# Designing a nanobody against the FAD assembly factor SdhE

The surface our nanobody covers on SdhE, an FAD assembly factor from Hyphomicrobiales, is a helical stretch and the loop that follows it. It mixes positively charged side chains with aromatic rings.

The target sequence is: MNMRDCNVTTPADRDSTPADESRRRKLGFRCWHRGTREMDLLLGRFADANLAAMSDAEVAELERLVEAPDPELFGWIAGTRPVPANYDTPMLAAIRDFHRRHPVSGAI

The starting nanobody is: QVQLQESGGGLVQAGGSLRLSCAASGNILSINDVGWYRQAPGKEREFVAAIYRDGGIEYADSVKGRFTISRDNAKNTVYLQMNSLKPEDTAVYYCASGRDGYWGQGTQVTVSS

Modelled complex:
Amino acid sequence: MNMRDCNVTTPADRDSTPADESRRRKLGFRCWHRGTREMDLLLGRFADANLAAMSDAEVAELERLVEAPDPELFGWIAGTRPVPANYDTPMLAAIRDFHRRHPVSGAI
Amino acid sequence: QVQLQESGGGLVQAGGSLRLSCAASGNILSINDVGWYRQAPGKEREFVAAIYRDGGIEYADSVKGRFTISRDNAKNTVYLQMNSLKPEDTAVYYCASGRDGYWGQGTQVTVSS
């Protein structure tokens, strides 16, 4: 595995901060721990596949989405509830696409 | 599959204290992020506190200053010390660790006024 060299410090190698890494770890943890198996797998797997590559704006949008109540959020993702305009975003679309490509029920 | 076991719940008067424990077989809790969640009747499960593998700690605003999360690596156990308990803290408390939603069975905490 090619990793960032954590024992080498130069100005360029310090652009990410412990706070930024902590923020993403917290978000991933929250995505994995929704309280039902379906939502855990849906959001947790999405976060595992995508969170490290997200921009700060994308992280902020995911943080906002995961604060929504899960029955609403699941309905938006599954297409059983209309999406409010303020949540109709590229991030929600990406989660829907991920769910369609990696359905939770049946074949995990 | 890891089995998580919560313990330490019970009935306590407002202002009292309880310490919850989350234990697992092996060292899974010493190498993973671990969190506590709670669920009151008729409400959604809500975040309470987490301790992360890098040592970072997070609390929900409603419990900051009253609850303390800690980890004992030798016992592969995570604790939630709950002080100054309020009736609003009444809930089933669950611990969670790792991926694929490792959840405990829950322990009931009831705070009477």

Residues are numbered sequentially along each chain, without an antibody numbering scheme. All structures and binding changes here are computed, and none is measured.

At the start, the binder's Asp33 and Tyr52 rest against the target's Arg25 and Phe29, while its Asp54 and Glu58 pair with positive charges on the helix. The binder's framework residues Tyr37 and Trp103 meet the target's His33. Each design below mutates the working design, meaning the best so far.

## 1. Asp33Ser and Ser97Leu

Is the Asp33Ser, Ser97Leu variant better, worse or tied? Far worse, by prediction. In the binder's CDR1, Asp33 lies against the target's Arg25 and Phe29, and in CDR3, Ser97 just brushes the target's His33. The variant has no reliable pose, so its contacts are unknown. Losing a negative charge beside arginine could hurt, as could leucine's bulk.

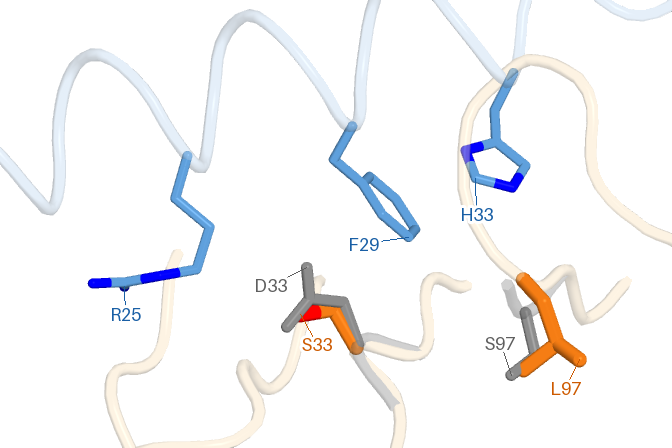
Asp33Ser and Ser97Leu are overlaid on the earlier pose near Arg25, Phe29 and His33, with old side chains gray, new ones orange and target residues blue. Throughout, dashed lines are the polar contacts of just the one model drawn; the text counts only contacts that most of the models share.

## 2. Asp33Ser and Val34Ile

How would Asp33Ser with Val34Ile change the interaction? It is predicted to weaken it greatly. The binder's Val34, also in CDR1, only grazes the target's Phe29, and isoleucine adds just one carbon. Again the complex cannot be placed with confidence. The shared loss of Asp33 is a natural suspect, though it is never tested alone.

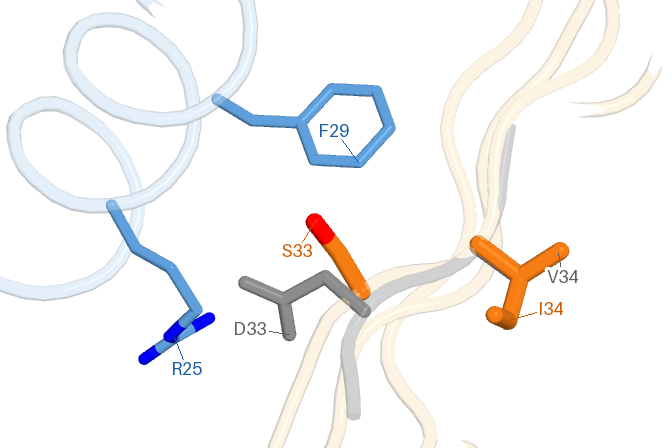
Asp33Ser and Val34Ile are overlaid on the earlier pose beside the target's Arg25 and Phe29.

## 3. Asp33Phe and Gly101Asn

Do Asp33Phe and Gly101Asn affect binding? They seem to: predicted binding falls sharply, and no dependable pose emerges. Phenylalanine offers a ring to the target's Phe29 but no charge for Arg25. Asparagine adds a side chain in CDR3, where Gly101 lightly touches the target's Trp32 and Asp40. Either could be responsible.

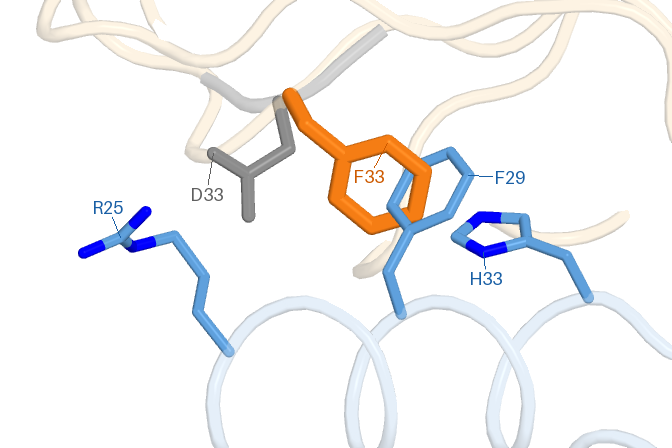
Asp33Phe is overlaid on the earlier pose near the target's Arg25, Phe29 and His33.

## 4. Val34Pro and Arg99Thr

Does the Val34Pro, Arg99Thr variant represent an improvement? No, it is a predicted regression. The binder's Arg99, in CDR3, lies on the target's Trp32 and forms a salt bridge with Asp48. Threonine is too short and neutral to copy that, while proline removes a backbone hydrogen bond donor and may distort CDR1. With the pose uncertain, we cannot tell which matters.

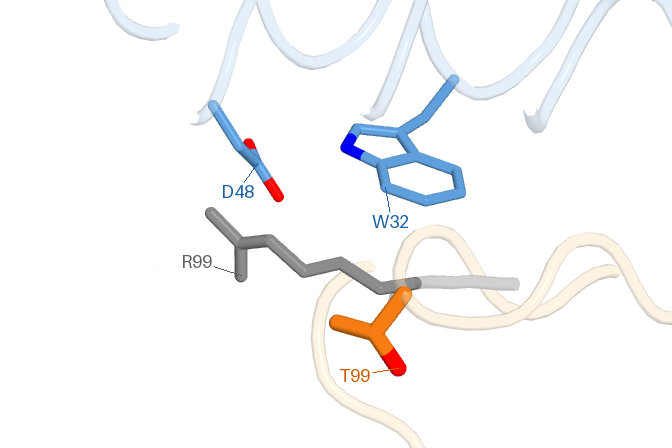
Arg99Thr is shown with the target's Trp32 and Asp48.

## 5. Ala50Ile and Gly98Ser

Are Ala50Ile and Gly98Ser likely to strengthen binding? No, they are expected to weaken it greatly. The binder's Ala50, in CDR2, skims the target's Phe29, and Gly98, in CDR3, makes a backbone hydrogen bond to the target's His33. No trustworthy pose remains. Isoleucine may crowd the ring, or the loop may need a backbone shape that glycine adopts more easily.

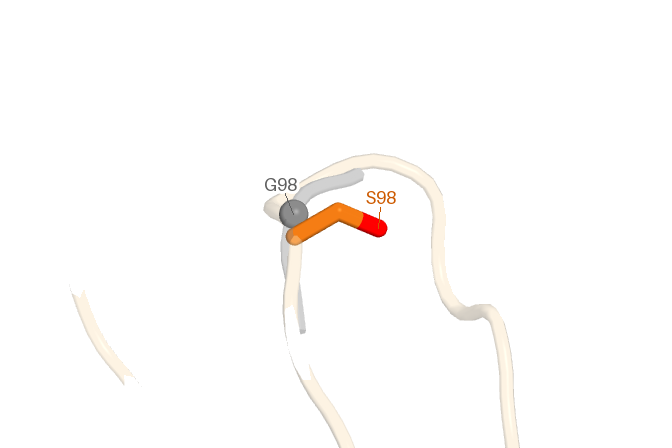
Gly98Ser is shown, with no target residue close enough to draw.

## 6. Gly35Tyr and Gly101Asn

Where does the Gly35Tyr, Gly101Asn variant rank? Far below the working design in predicted binding. The binder's Gly35, in CDR1, is in slight contact with the target's Phe29, as Gly101 is with Trp32 and Asp40. The new pose is unresolved. A light contact at glycine need not mean spare room, and these side chains may not fit.

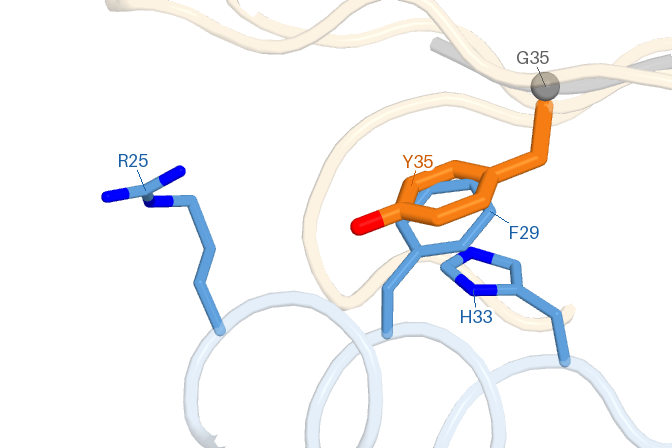
Gly35Tyr is overlaid on the earlier pose near the target's Arg25, Phe29 and His33.

## 7. Asp54Asn and Gly98Asn

What would Asp54Asn and Gly98Asn do to the interaction? They would weaken it substantially, the model predicts. The binder's Asp54, in CDR2, lies against the target's Arg25 in a salt bridge, which neutral asparagine cannot form. There is no reliable pose to inspect, but this is another poor result without Gly98, whose backbone bonds to His33.

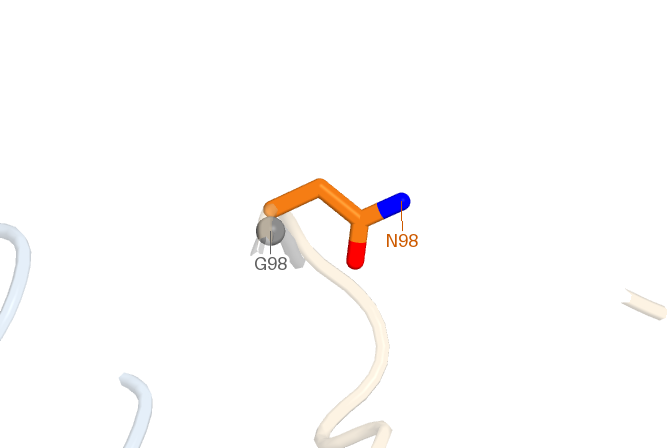
Gly98Asn is shown, with no target residue near enough to appear.

## 8. Gly35Gln and Gly101His

Do Gly35Gln and Gly101His make a difference? Apparently so: computed binding is much weaker, and the pose is uncertain. The binder's glycines facing Phe29 and Trp32 now carry different side chains from those in design 6, with a similar result. That suggests at least one site needs glycine's small size or flexibility.

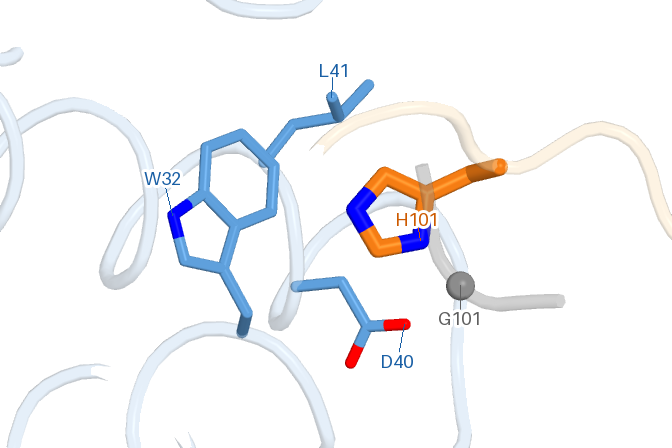
Gly101His is shown with the target's Trp32, Asp40 and Leu41.

## 9. Asp33Tyr and Tyr52Ser

Is the Asp33Tyr, Tyr52Ser variant a step forward? No, it is a large predicted step back. The binder's Tyr52, in CDR2, spreads across the target's Arg25, Lys26 and Phe29, a surface serine cannot cover. A ring at position 33 evidently does not compensate, and it costs the negative charge. No convincing pose is found, and the starting nanobody remains the working design.

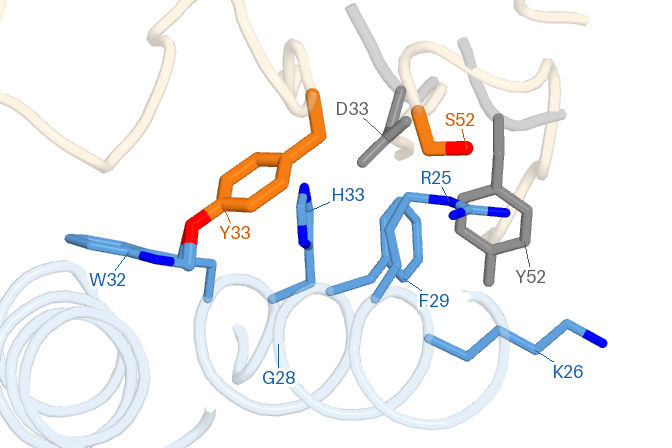
Asp33Tyr and Tyr52Ser are shown with the target's Arg25, Lys26, Gly28, Phe29, Trp32 and His33.

## 10. Leu29Asp and Asp54Gln

Should we expect Leu29Asp and Asp54Gln to strengthen binding? Yes, the prediction improves. The binder's position 29, in CDR1, has no lasting target contact before or after, and Gln54 gives up both the packing and the salt bridge with Arg25. The contacts do not explain the gain, but they show that this bridge can be spared. Both mutations enter the working design.

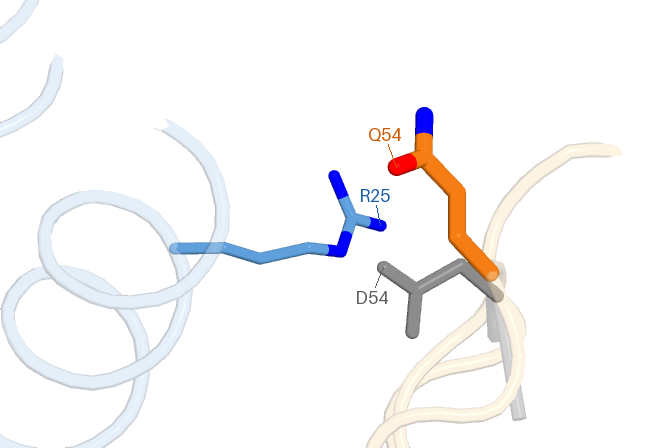
Asp54Gln is shown with the target's Arg25.

## 11. Arg53Ile and Arg99Ser

Does the Arg53Ile, Arg99Ser variant come out ahead, behind or level? Ahead, by prediction. The binder's position 53, in CDR2, grazes the target's Arg25 either way, but isoleucine removes a potentially repulsive positive charge. Ser99 trades arginine's packing on Trp32 and bridge to Asp48 for a backbone hydrogen bond to Trp32. The binder's Ser97 also gains a backbone bond to His33.

Less repulsion or a better seated CDR3 could account for the gain, and both mutations are kept. The loss of Arg99's bridge now looks a less convincing explanation for design 4.

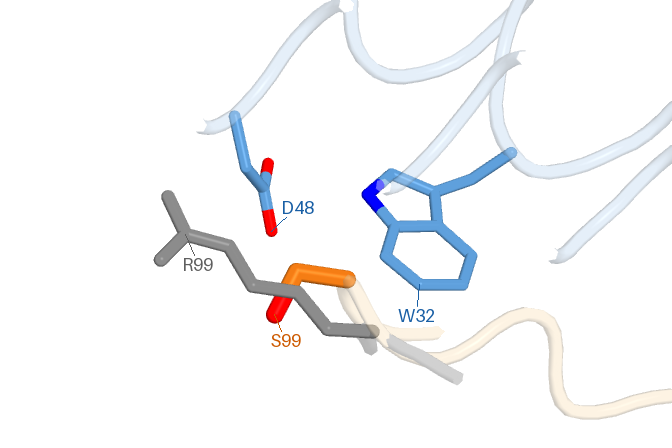
Arg99Ser is shown with the target's Trp32 and Asp48.

## 12. Tyr52Asp and Ser97Tyr

How would Tyr52Asp and Ser97Tyr alter binding? They are predicted to weaken it. Asp52 hydrogen bonds to the target's Ser22 but loses tyrosine's packing on Arg25, Lys26 and Phe29. Tyr97 only brushes Phe29 and His33, without serine's backbone bond.

Elsewhere in the binder, Ala96 gains packing on Phe29 and Tyr102 a backbone bond to His33, while Asp33 loses its packing on Arg25. The new contacts seem a poor exchange for broad coverage of the helix.

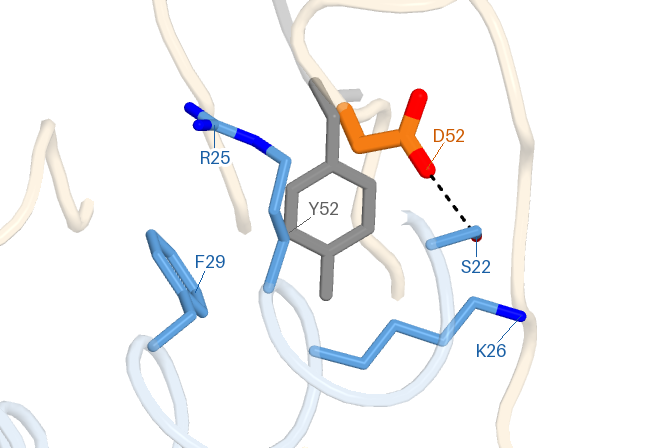
Tyr52Asp is shown with the target's Ser22, Arg25, Lys26 and Phe29.

## 13. Asp100Asn and Gly101Ala

Do Asp100Asn and Gly101Ala influence binding? They appear to: the computed interaction weakens. In CDR3, Asp100 has a backbone hydrogen bond to the target's Arg37, whereas Asn100 merely grazes Trp32. Ala101 packs against Trp32 and Asp40, which glycine only skims. Its methyl group may shift the loop, or the lost charge near Arg37 may matter. Added packing does not guarantee a gain.

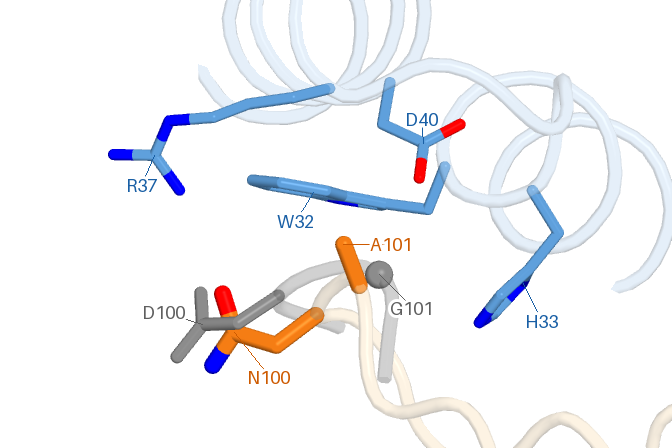
Gly101Ala and Asp100Asn are shown with the target's Trp32, His33, Arg37 and Asp40.

## 14. Gly98Ser and Ser99Phe

Does the Gly98Ser, Ser99Phe variant improve on the working design? No, it is predicted to be far worse. The binder's position 98 keeps its faint contact with the target's Phe29 and His33. Phe99 loses the backbone bond to Trp32 and finds no stable contact in return. Both mutations enlarge residues in CDR3 and may disturb its shape.

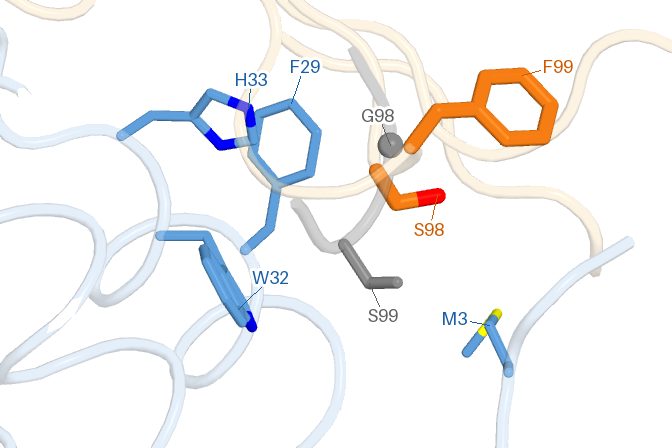
Gly98Ser and Ser99Phe are shown with the target's Met3, Phe29, Trp32 and His33.

## 15. Gly35Glu and Ser99Gly

Are Gly35Glu and Ser99Gly likely to help? No, modelled binding drops steeply, leaving no credible pose. Glutamate might seem suited to a basic helix, but the binder's Gly35 faces the nonpolar ring of Phe29, and every replacement tried there accompanies a large loss. Glycine at 99 could also loosen the backbone that bonds to Trp32.

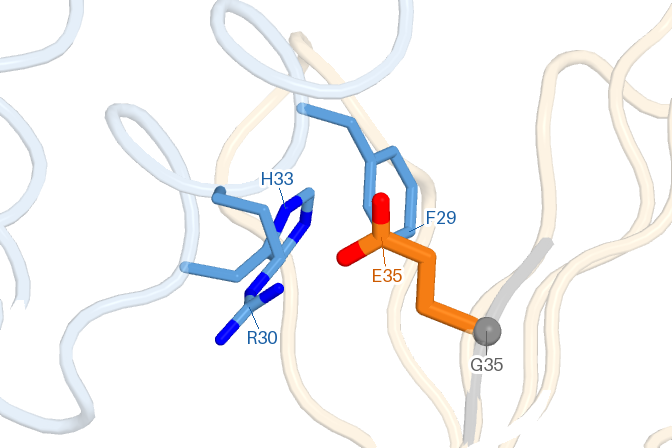
Gly35Glu is overlaid on the earlier pose near the target's Phe29, Arg30 and His33.

## 16. Gln54Asp and Tyr102Leu

Is the Gln54Asp, Tyr102Leu variant better, worse or the same? Better, the model predicts. The binder's position 54 moves from brushing the target's Glu21 to brushing Ser22 and Arg25, without recovering its salt bridge. In CDR3, Leu102 makes a backbone hydrogen bond to His33, which tyrosine only grazes.

The binder loses Glu58's packing on Lys26 and Ser99's bond to Trp32. The new backbone bond or the restored charge may outweigh these losses, and both mutations are kept.

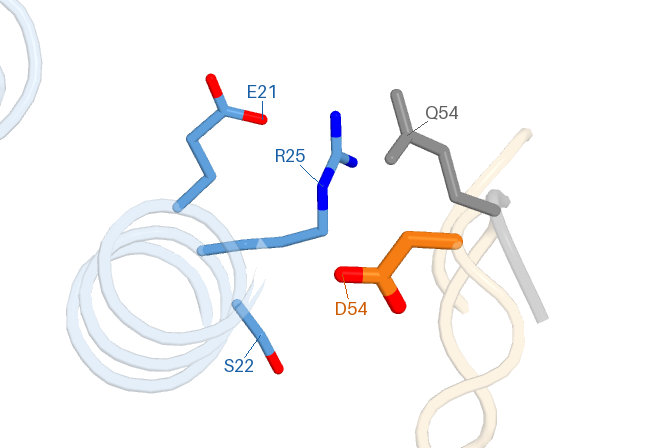
Gln54Asp is shown with the target's Glu21, Ser22 and Arg25.

## What does SdhE want from a binder?

Design 16 is the best overall, with a confidently modelled interface and far better predicted binding than the start. It carries Leu29Asp, Arg53Ile, Arg99Ser and Tyr102Leu, with position 54 back to aspartate.

Its sequence is: QVQLQESGGGLVQAGGSLRLSCAASGNIDSINDVGWYRQAPGKEREFVAAIYIDGGIEYADSVKGRFTISRDNAKNTVYLQMNSLKPEDTAVYYCASGSDGLWGQGTQVTVSS

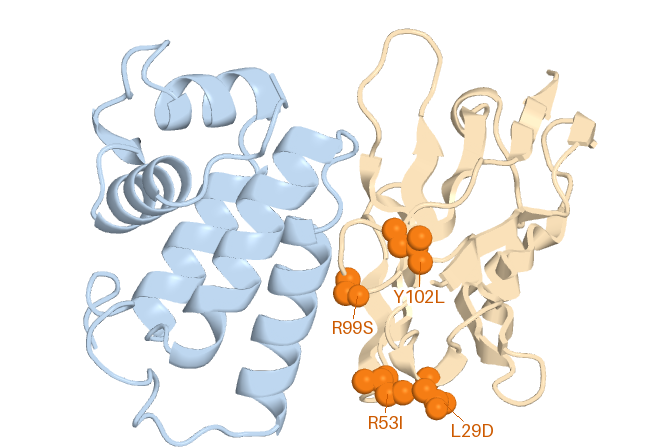
The final complex shows the target in pale blue and the binder in pale orange, with side chains that differ from the start as orange spheres.

Mutations always come in pairs here, so preferences at single positions are inferences. Along the target's helix, the predictions favor acidic and aromatic partners. The binder's Asp33 packs on Arg25 and Phe29 and now forms a salt bridge with Arg25, while Tyr52 covers Arg25, Lys26 and Phe29. The binder's Glu58 pairs with Arg30, against which Phe47 also rests.

In the target's loop, His33 is the hub. The binder's Tyr37, Ala96 and Trp103 pack against it, and the backbones of Ser97 and Leu102 hydrogen bond to it. Trp103 also bonds to the target's Asp40 and, with the binder's Arg45, rests on the target's Gly35.

The predictions favor keeping the binder's glycines at 35, 98 and 101, with serine at 97 and 99 and a neutral residue at 53. They argue against replacing Asp33 or Tyr52, and against adding bulk merely because a residue touches the target lightly.